Nanobody edits against a bacterial HEPN domain-containing protein

Target, a HEPN domain-containing protein: MKDKSDIVKAWIRKAENDLINATNSINIKPKPPLDTVCFHAQQCAEKYLKAYLVQCGINFEKTHDLGELVLLAAKVDGDFQEIIDISEKLTDYAVDIRYPLLLEEPTEEEARETIEMAEKIKEFVLSKLPR

Starting nanobody, numbered sequentially rather than by an antibody scheme: QVQLQESGGGLVQAGGSLRLSCAASGSTRIVHIMGWYRQAPGKEREFVAAISRLLRIRYADSVKGRFTISRDNAKNTVYLQMNSLKPEDTAVYYCAVWDINRNEWAYWGQGTQVTVSS

The predicted pose of the binder on its target:
């Protein structure tokens, strides 16, 4: 039987796999797949936010927009407003991946920035989850 | 729900210029990528240009160097500056917003007519 704690743990495990993929992929030589790095960084943050919403018993629709998830969390804990801007920015970086050929590929600096944003969102969410 | 309103179309002589605008309203937080498409009579709708909220831009080859897309994020408005217009640019121009969850252009304006006379 899957209870809330098991579902939260499953989301976190999947989020950590995305972070591993992003941090390993940015080091691939000679040319890292920078679009894929941004995708996994966004997926890491998305899954951490969903883990928090599950912990709180909050229903959410299927979405890749991190700002929407943050606003739901903010209804329970207003501190989530602190991460709305980085969450919207990380969403923007990952949107280009989901619309291939629309925009220029991300730079290495941009991809590293998405990893940093994902890590900040992860650390914030973990600070709000019970031990 | 996003609503789009285009403006700025009209009649212009070849070599002339027009500036199109498109204002987004409603759930504007979800407006990540805005773009322009056009459709000439008897032809399929074709991509013209797109711009992300990070101001990253893509143009169709047929308009590069003549058209400039820009965006004012505070106003949720996209612009298309069209210079050196040619008769083949005659079309209805549509503003669109990409839906990142559906992976498609899900929101469209009503269109504005651009007519370039020779």
């Amino acid at each position: 039987m899957k209870d809330k704690s098991d579902i939260v743990k499953a989301w976190i495990r999947k989020a950590e796999n995305d972070l591993i993929n992003a941090t390993n992929s940015i080091n691939i030589k000679p040319k890292p797949p920078l679009d894929t790095v941004c995708f996994h960084a966004q997926q890491c943050a998305e899954k951490y936010l969903k883990a928090y919403l599950v912990q709180c018993g909050i229903n959410f629709e299927k979405t890749h927009d991190l700002g929407e998830l943050v606003l739901l969390a903010a209804k329970v804990d207003g501190d989530f407003q602190e991460i709305i801007d980085i969450s919207e920015k990380l969403t923007d970086y990952a949107v280009d991946i989901r619309y291939p050929l629309l925009l220029e590929e991300p730079t290495e600096e941009e991809a590293r920035e998405t990893i940093e944003m994902a890590e900040k969102i992860k650390e914030f969410v973990l600070s709000k989850l019970p031990r | 729900q996003v609503q789009l309103q285009e403006s700025g179309g009209g009649l212009v002589q070849a070599g002339g210029s027009l500036r199109l605008s498109c204002a987004a309203s409603g759930s504007t937080r979800i407006v990540h990528i805005m773009g322009w498409y056009r459709q000439a009579p008897g032809k399929e709708r074709e991509f013209v240009a797109a711009i992300s909220r990070l101001l990253r831009i893509r143009y169709a080859d047929s308009v590069k160097g003549r058209f400039t897309i820009s965006r004012d994020n505070a106003k949720n408005t996209v612009y298309l500056q069209m210079n050196s217009l040619k008769p083949e640019d005659t079309a209805v121009y549509y503003c669109a917003v990409w839906d990142i969850n559906r992976n498609e252009w899900a929101y469209w304006g009503q269109g504005t007519q651009v007519t370039v006379s020779s």

All structures and binding changes here are computational predictions, unconfirmed by measurement.

Mutant 1. I'm tempted to drop Leu55Arg with Trp98Tyr. Would that mean missing a better predicted binder? Result: No, it is predicted to bind about like the starting design, which remains the baseline. Position 55 in CDR2 has no lasting target contact with either residue. In CDR3, Tyr98 keeps tryptophan's contact with target Tyr99 and adds target Leu102, while binder Trp105 loses Tyr99.

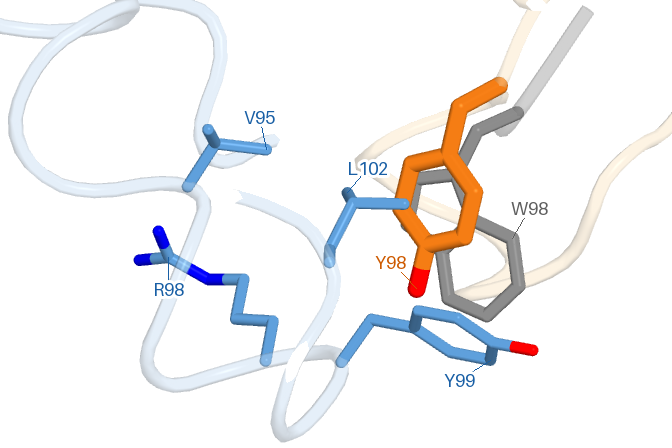
Trp98Tyr near target Tyr99 and Leu102, with the old side chain gray, the new one orange and target residues blue. Throughout, dashed lines are the polar contacts of just the one model drawn; the discussion ignores those that don't recur across predictions.

Mutant 2. What do Arg58Leu and Asn101Gly do to predicted affinity? Result: They lower it. In CDR2, Leu58 keeps arginine's contact with target Leu102 but not Leu101. In CDR3, glycine gives up asparagine's hydrogen bonds to target Thr63 and the His64 backbone. Either loss could be responsible.

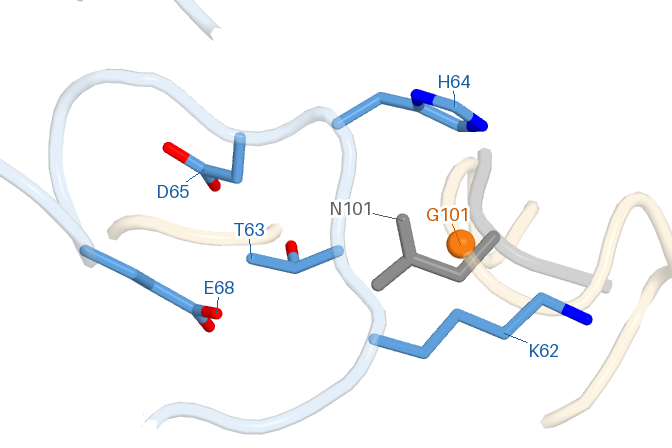
Asn101Gly near target Thr63, His64 and Asp65.

Mutant 3. With Ile30Ser, is the binder predicted to become less sticky? Result: No, it is about equally sticky. This CDR1 isoleucine only grazes target Asp65 and Glu68, and serine grazes Asp65, so there is probably little to lose.

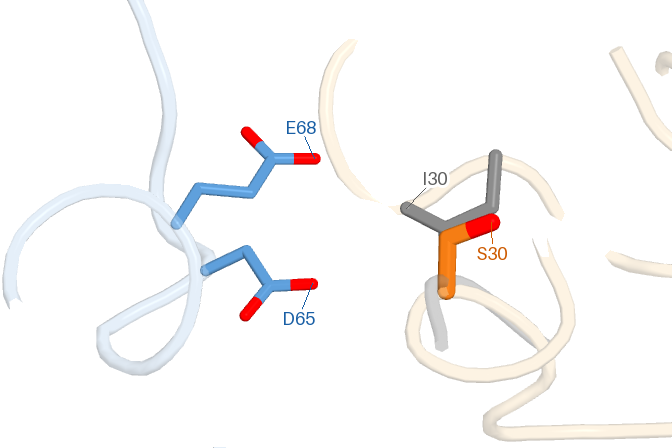
Ile30Ser beside target Asp65 and Glu68.

Mutant 4. Is Asn103Thr predicted to hold the target more firmly than the baseline does? Result: No, about as firmly. Both small polar side chains merely brush target Arg98, suggesting that this CDR3 position contributes little here.

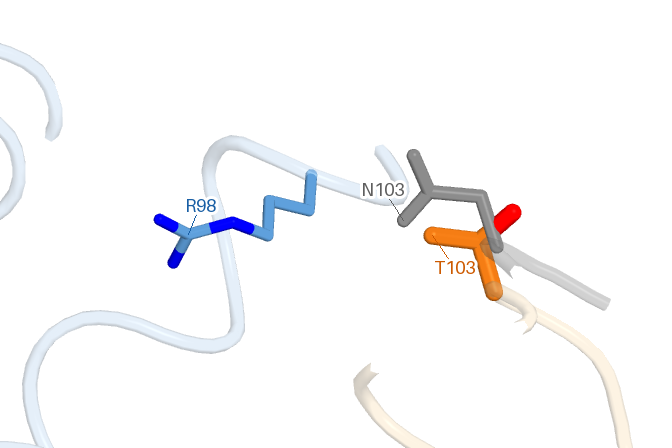
Asn103Thr beside target Arg98.

Mutant 5. Would dropping Asn101Lys mean missing a better predicted binder? Result: No, predicted binding is about the same. Lysine loses the hydrogen bonds to target Thr63 and His64, and the pose shifts. A new salt bridge from binder Arg29 to target Asp65 and a hydrogen bond from binder Ser52 to target Asp96 may compensate. Asn101 appears replaceable.

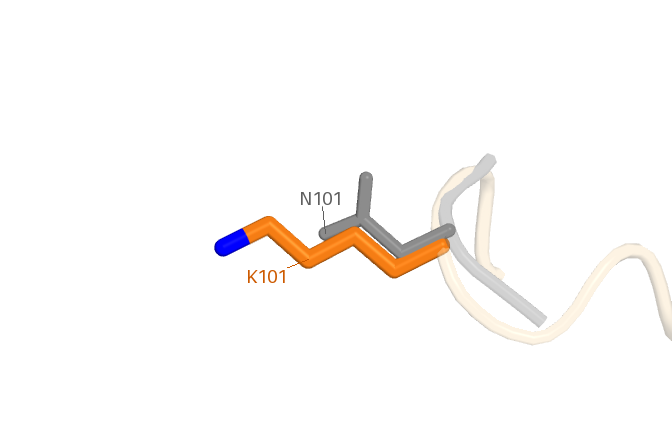
Asn101Lys, with the old binder laid onto the new pose and no target residue near enough to draw.

Mutant 6. What does Leu55Gly do to predicted affinity? Result: It raises it, and this becomes the baseline. Leucine has no steady contact, and glycine only skims target Glu104, but binder Ile57 now forms a backbone-to-backbone hydrogen bond with Glu104. Binder Arg56 loses its salt bridge to target Glu110. Glycine allows backbone angles unfavorable to leucine or arginine, which may help CDR2 settle against the target loop.

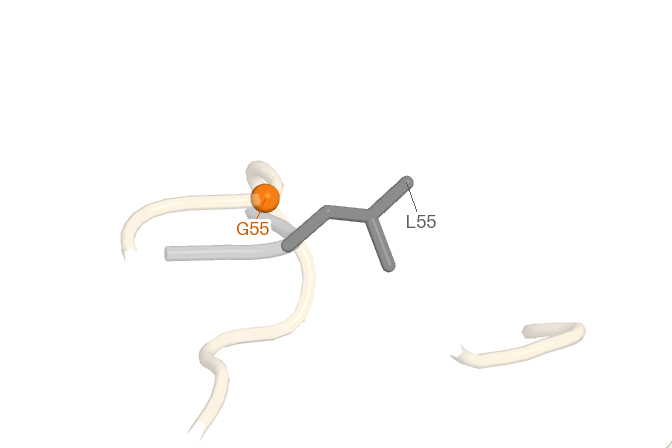
Leu55Gly, with no target residue near enough to draw.

Mutant 7. Does Trp98Phe make the binder less sticky in the prediction? Result: No, it is predicted to be stickier, and joins Gly55 in the baseline. Both rings lie against target Tyr99 and Leu102. Elsewhere, the helical target residue Asp92 trades its hydrogen bond with binder His32 for bonds with binder Ser52 and the backbones of Arg53 and Leu54. The smaller, nonpolar ring may let the binder seat better.

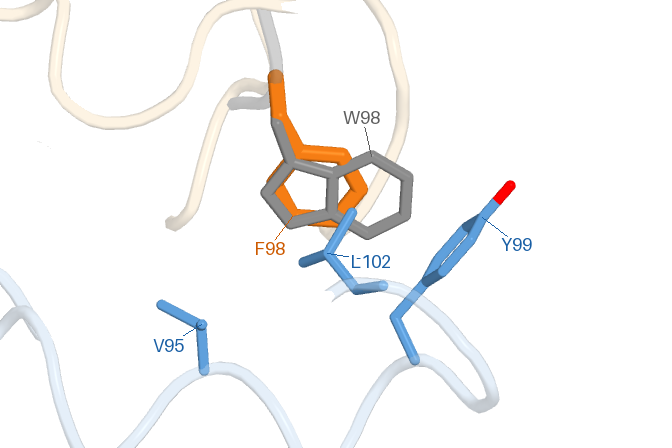
Trp98Phe near target Val95, Tyr99 and Leu102.

Mutant 8. Are Ile30Ser and Phe98Trp together predicted to grip more firmly than the baseline? Result: No, less firmly. Ser30 loses a faint contact with target Glu68. Trp98 still touches target Tyr99 and Leu102, but the hydrogen bonds from binder residues 52 to 54 to target Asp92 vanish. Tryptophan is the likelier cause, since it reverses the previous gain and Ile30Ser alone was neutral.

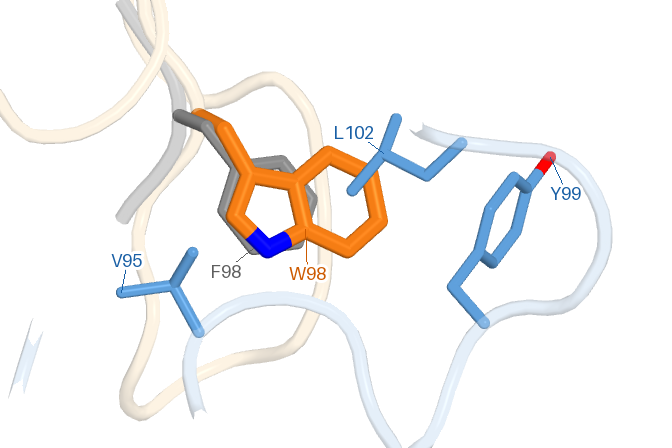
Phe98Trp near target Val95, Tyr99 and Leu102.

Mutant 9. Suppose I drop Leu54Tyr with Arg58Met. Do I miss a better predicted binder? Result: No, the pair is predicted to bind about the same, and the baseline stays. On the target helix, Tyr54 in CDR2 gains Glu88 but loses Tyr93 and the backbone bond to Asp92. Met58 still lies along target Leu101, Leu102 and Leu103, without arginine's hydrogen bond to the Leu101 backbone. Opposing effects could be cancelling.

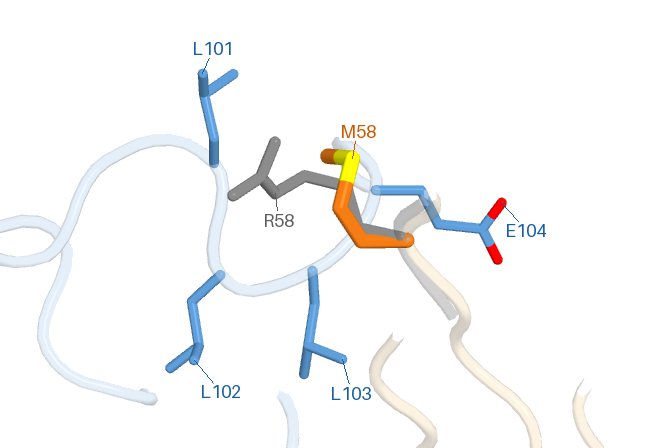
Arg58Met near target Leu101, Leu102 and Leu103.

Mutant 10. What does Ile100Lys do to predicted affinity? Result: It lowers it sharply. This CDR3 isoleucine rests against target Asp65 and Val95. Lysine keeps Val95, forms a salt bridge with Asp65 and adds a backbone hydrogen bond to target Tyr99. However, binder His32 loses its bond to Asp65, and binder Ile33 loses Val95. Burying a charge and disturbing these neighbors may cost more than the salt bridge returns.

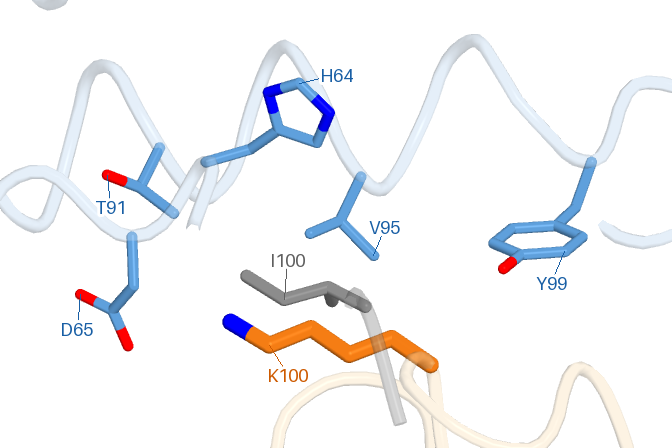
Ile100Lys near target Asp65, Val95 and Tyr99.

Mutant 11. With Arg58Met alone, is the binder predicted to be less sticky? Result: Yes, much less. Methionine cannot make the hydrogen bond to the target Leu101 backbone, and of the three leucines it now touches only Leu101. Arginine probably anchors this loop by combining a greasy stem with a polar tip. The comparison suggests that Tyr54 offsets the loss in mutant 9.

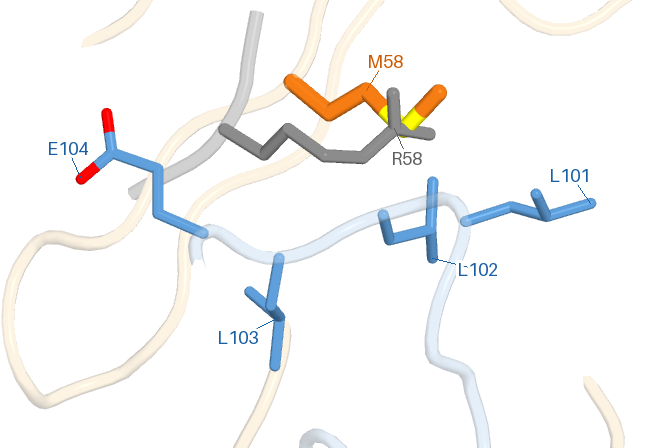
Arg58Met beside the target loop from Leu101 to Glu104.

Mutant 12. Is Ile30Ser with Arg58Met predicted to bind more firmly than the baseline? Result: No, far less firmly. Position 30 merely swaps a glancing contact with target Glu68 for one with Asp65. Met58 again lacks the hydrogen bond and reaches only target Leu101. The decline resembles that of Arg58Met alone, with no apparent rescue by serine.

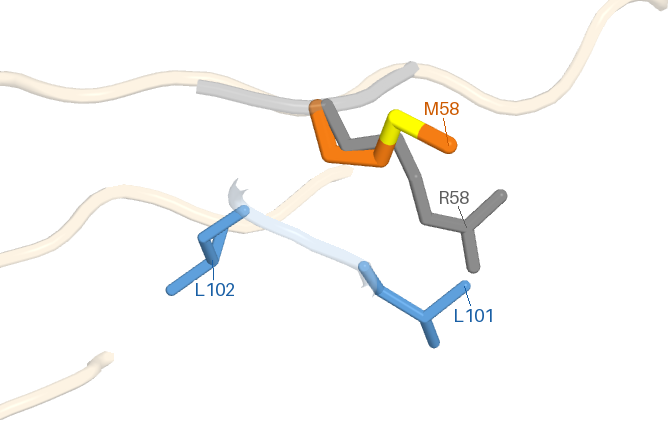
Arg58Met near target Leu101 and Leu102, with the old binder laid onto the new pose.

Mutant 13. Would leaving out Arg56Val mean missing a better predicted binder? Result: No, drop it; predicted binding falls steeply. This CDR2 arginine makes salt bridges with target Asp92 and Asp96, hydrogen-bonds to the target backbone at Asp92 and Glu104, and leans on target Tyr93 and Leu103. Valine only touches target Leu102 and Glu104. It seems to lack the reach and charge to link the acidic helix with the loop.

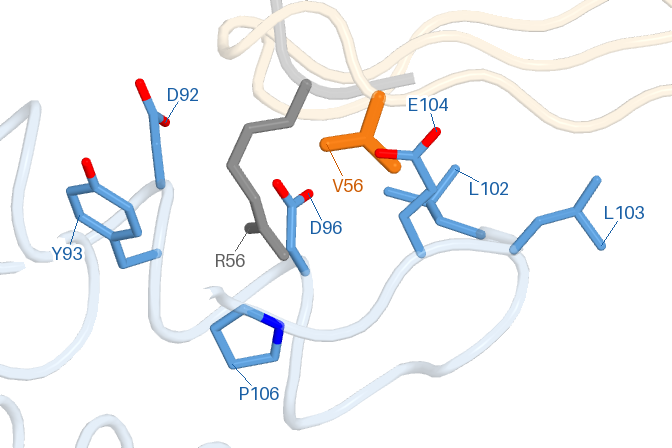
Arg56Val near target Asp92, Asp96, Leu102 and Glu104.

Mutant 14. What do Ile33Val and Leu54Tyr do to predicted affinity? Result: They raise it, and both enter the baseline. In CDR1, the smaller Val33 keeps isoleucine's contacts with target Val95, Leu102 and Leu103. Tyr54 trades target Tyr93 for Glu88, still touches target Lys89 and Asp92, and this time keeps its backbone bond to Asp92. Its broad ring may cover the helix better, but neither edit is tested alone.

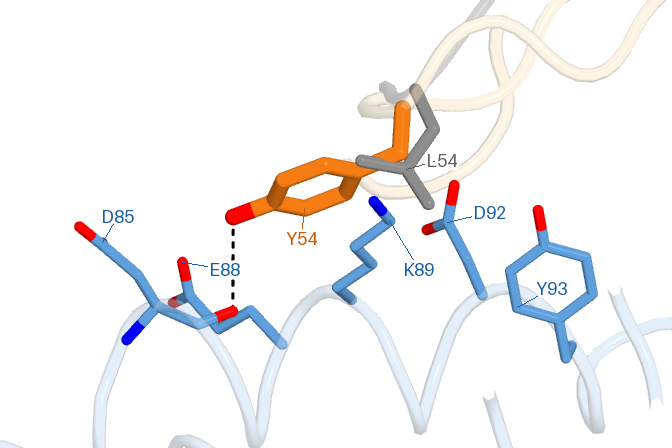
Leu54Tyr near target Glu88, Lys89, Asp92 and Tyr93.

Mutant 15. On this baseline, is Phe98Trp predicted to make the binder less sticky? Result: Yes, less sticky. Tryptophan keeps target Tyr99 and Leu102 and adds a hydrogen bond to the target Val95 backbone. Yet binder Val33 loses Leu102 and binder Asn103 loses Tyr99, suggesting that the larger ring crowds its neighbors.

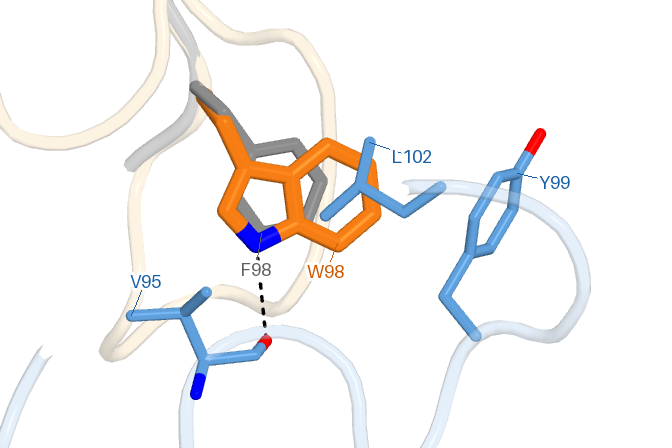
Phe98Trp beside target Val95, Tyr99 and Leu102.

Mutant 16. Does Arg56Asn leave the target more firmly bound in the prediction? Result: No, it is predicted to be held much less firmly. Asparagine keeps target Leu103 and the bond to the Glu104 backbone, but loses target Asp92, Tyr93 and the Asp96 salt bridge. Like valine, it appears too short and lacks the charge to engage the helix.

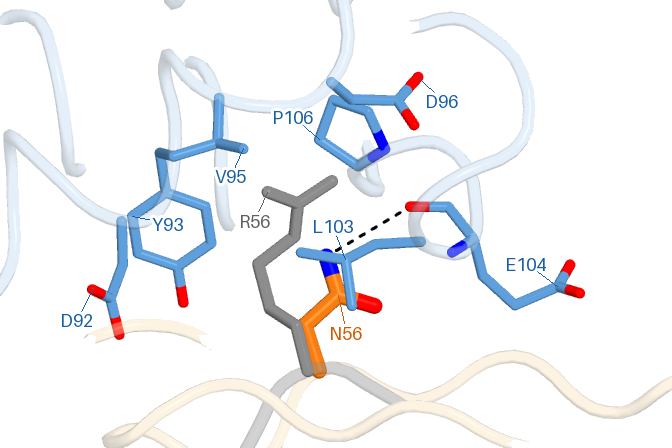
Arg56Asn near target Asp92, Asp96, Leu103 and Glu104.

The best design is mutant 14, carrying Ile33Val, Leu54Tyr, Leu55Gly and Trp98Phe. It is predicted to bind far better than the start, with a confidently modelled interface.

Final sequence: QVQLQESGGGLVQAGGSLRLSCAASGSTRIVHVMGWYRQAPGKEREFVAAISRYGRIRYADSVKGRFTISRDNAKNTVYLQMNSLKPEDTAVYYCAVFDINRNEWAYWGQGTQVTVSS

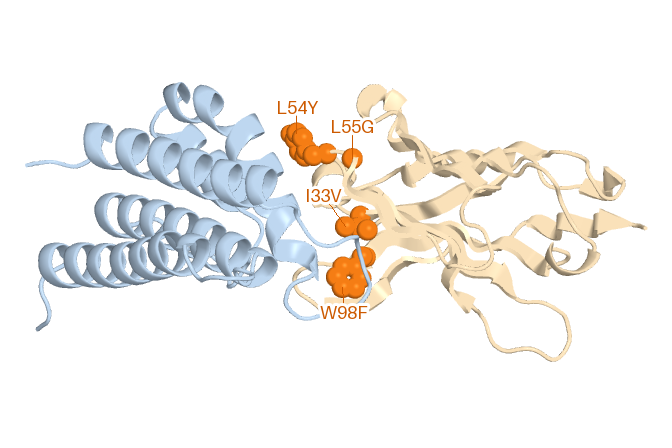
The final complex, with the target pale blue, the binder pale orange and side chains changed from the start as orange spheres.

For this target, the predictions favor long, positive side chains at binder positions 56 and 58. Arg56 links the target's acidic helix, at Asp92 and Asp96, to the loop at Glu104, while Arg58 lies along target Leu101 to Leu103 and bonds to the backbone. Glycine is favored at binder position 55, probably for its flexibility. The target's nonpolar patch of Val95, Tyr99 and Leu102 suits moderately sized hydrophobic residues, namely binder Phe98 and Ile100. Binder Val33 and Tyr54 are favored as a pair, while positions 30, 101 and 103 tolerate the single edits tried.

The predictions argue against short, uncharged residues at binder position 56, tryptophan at 98, lysine at 100 even though it gains a salt bridge, and replacing Arg58, whose loss is tolerated only alongside Tyr54.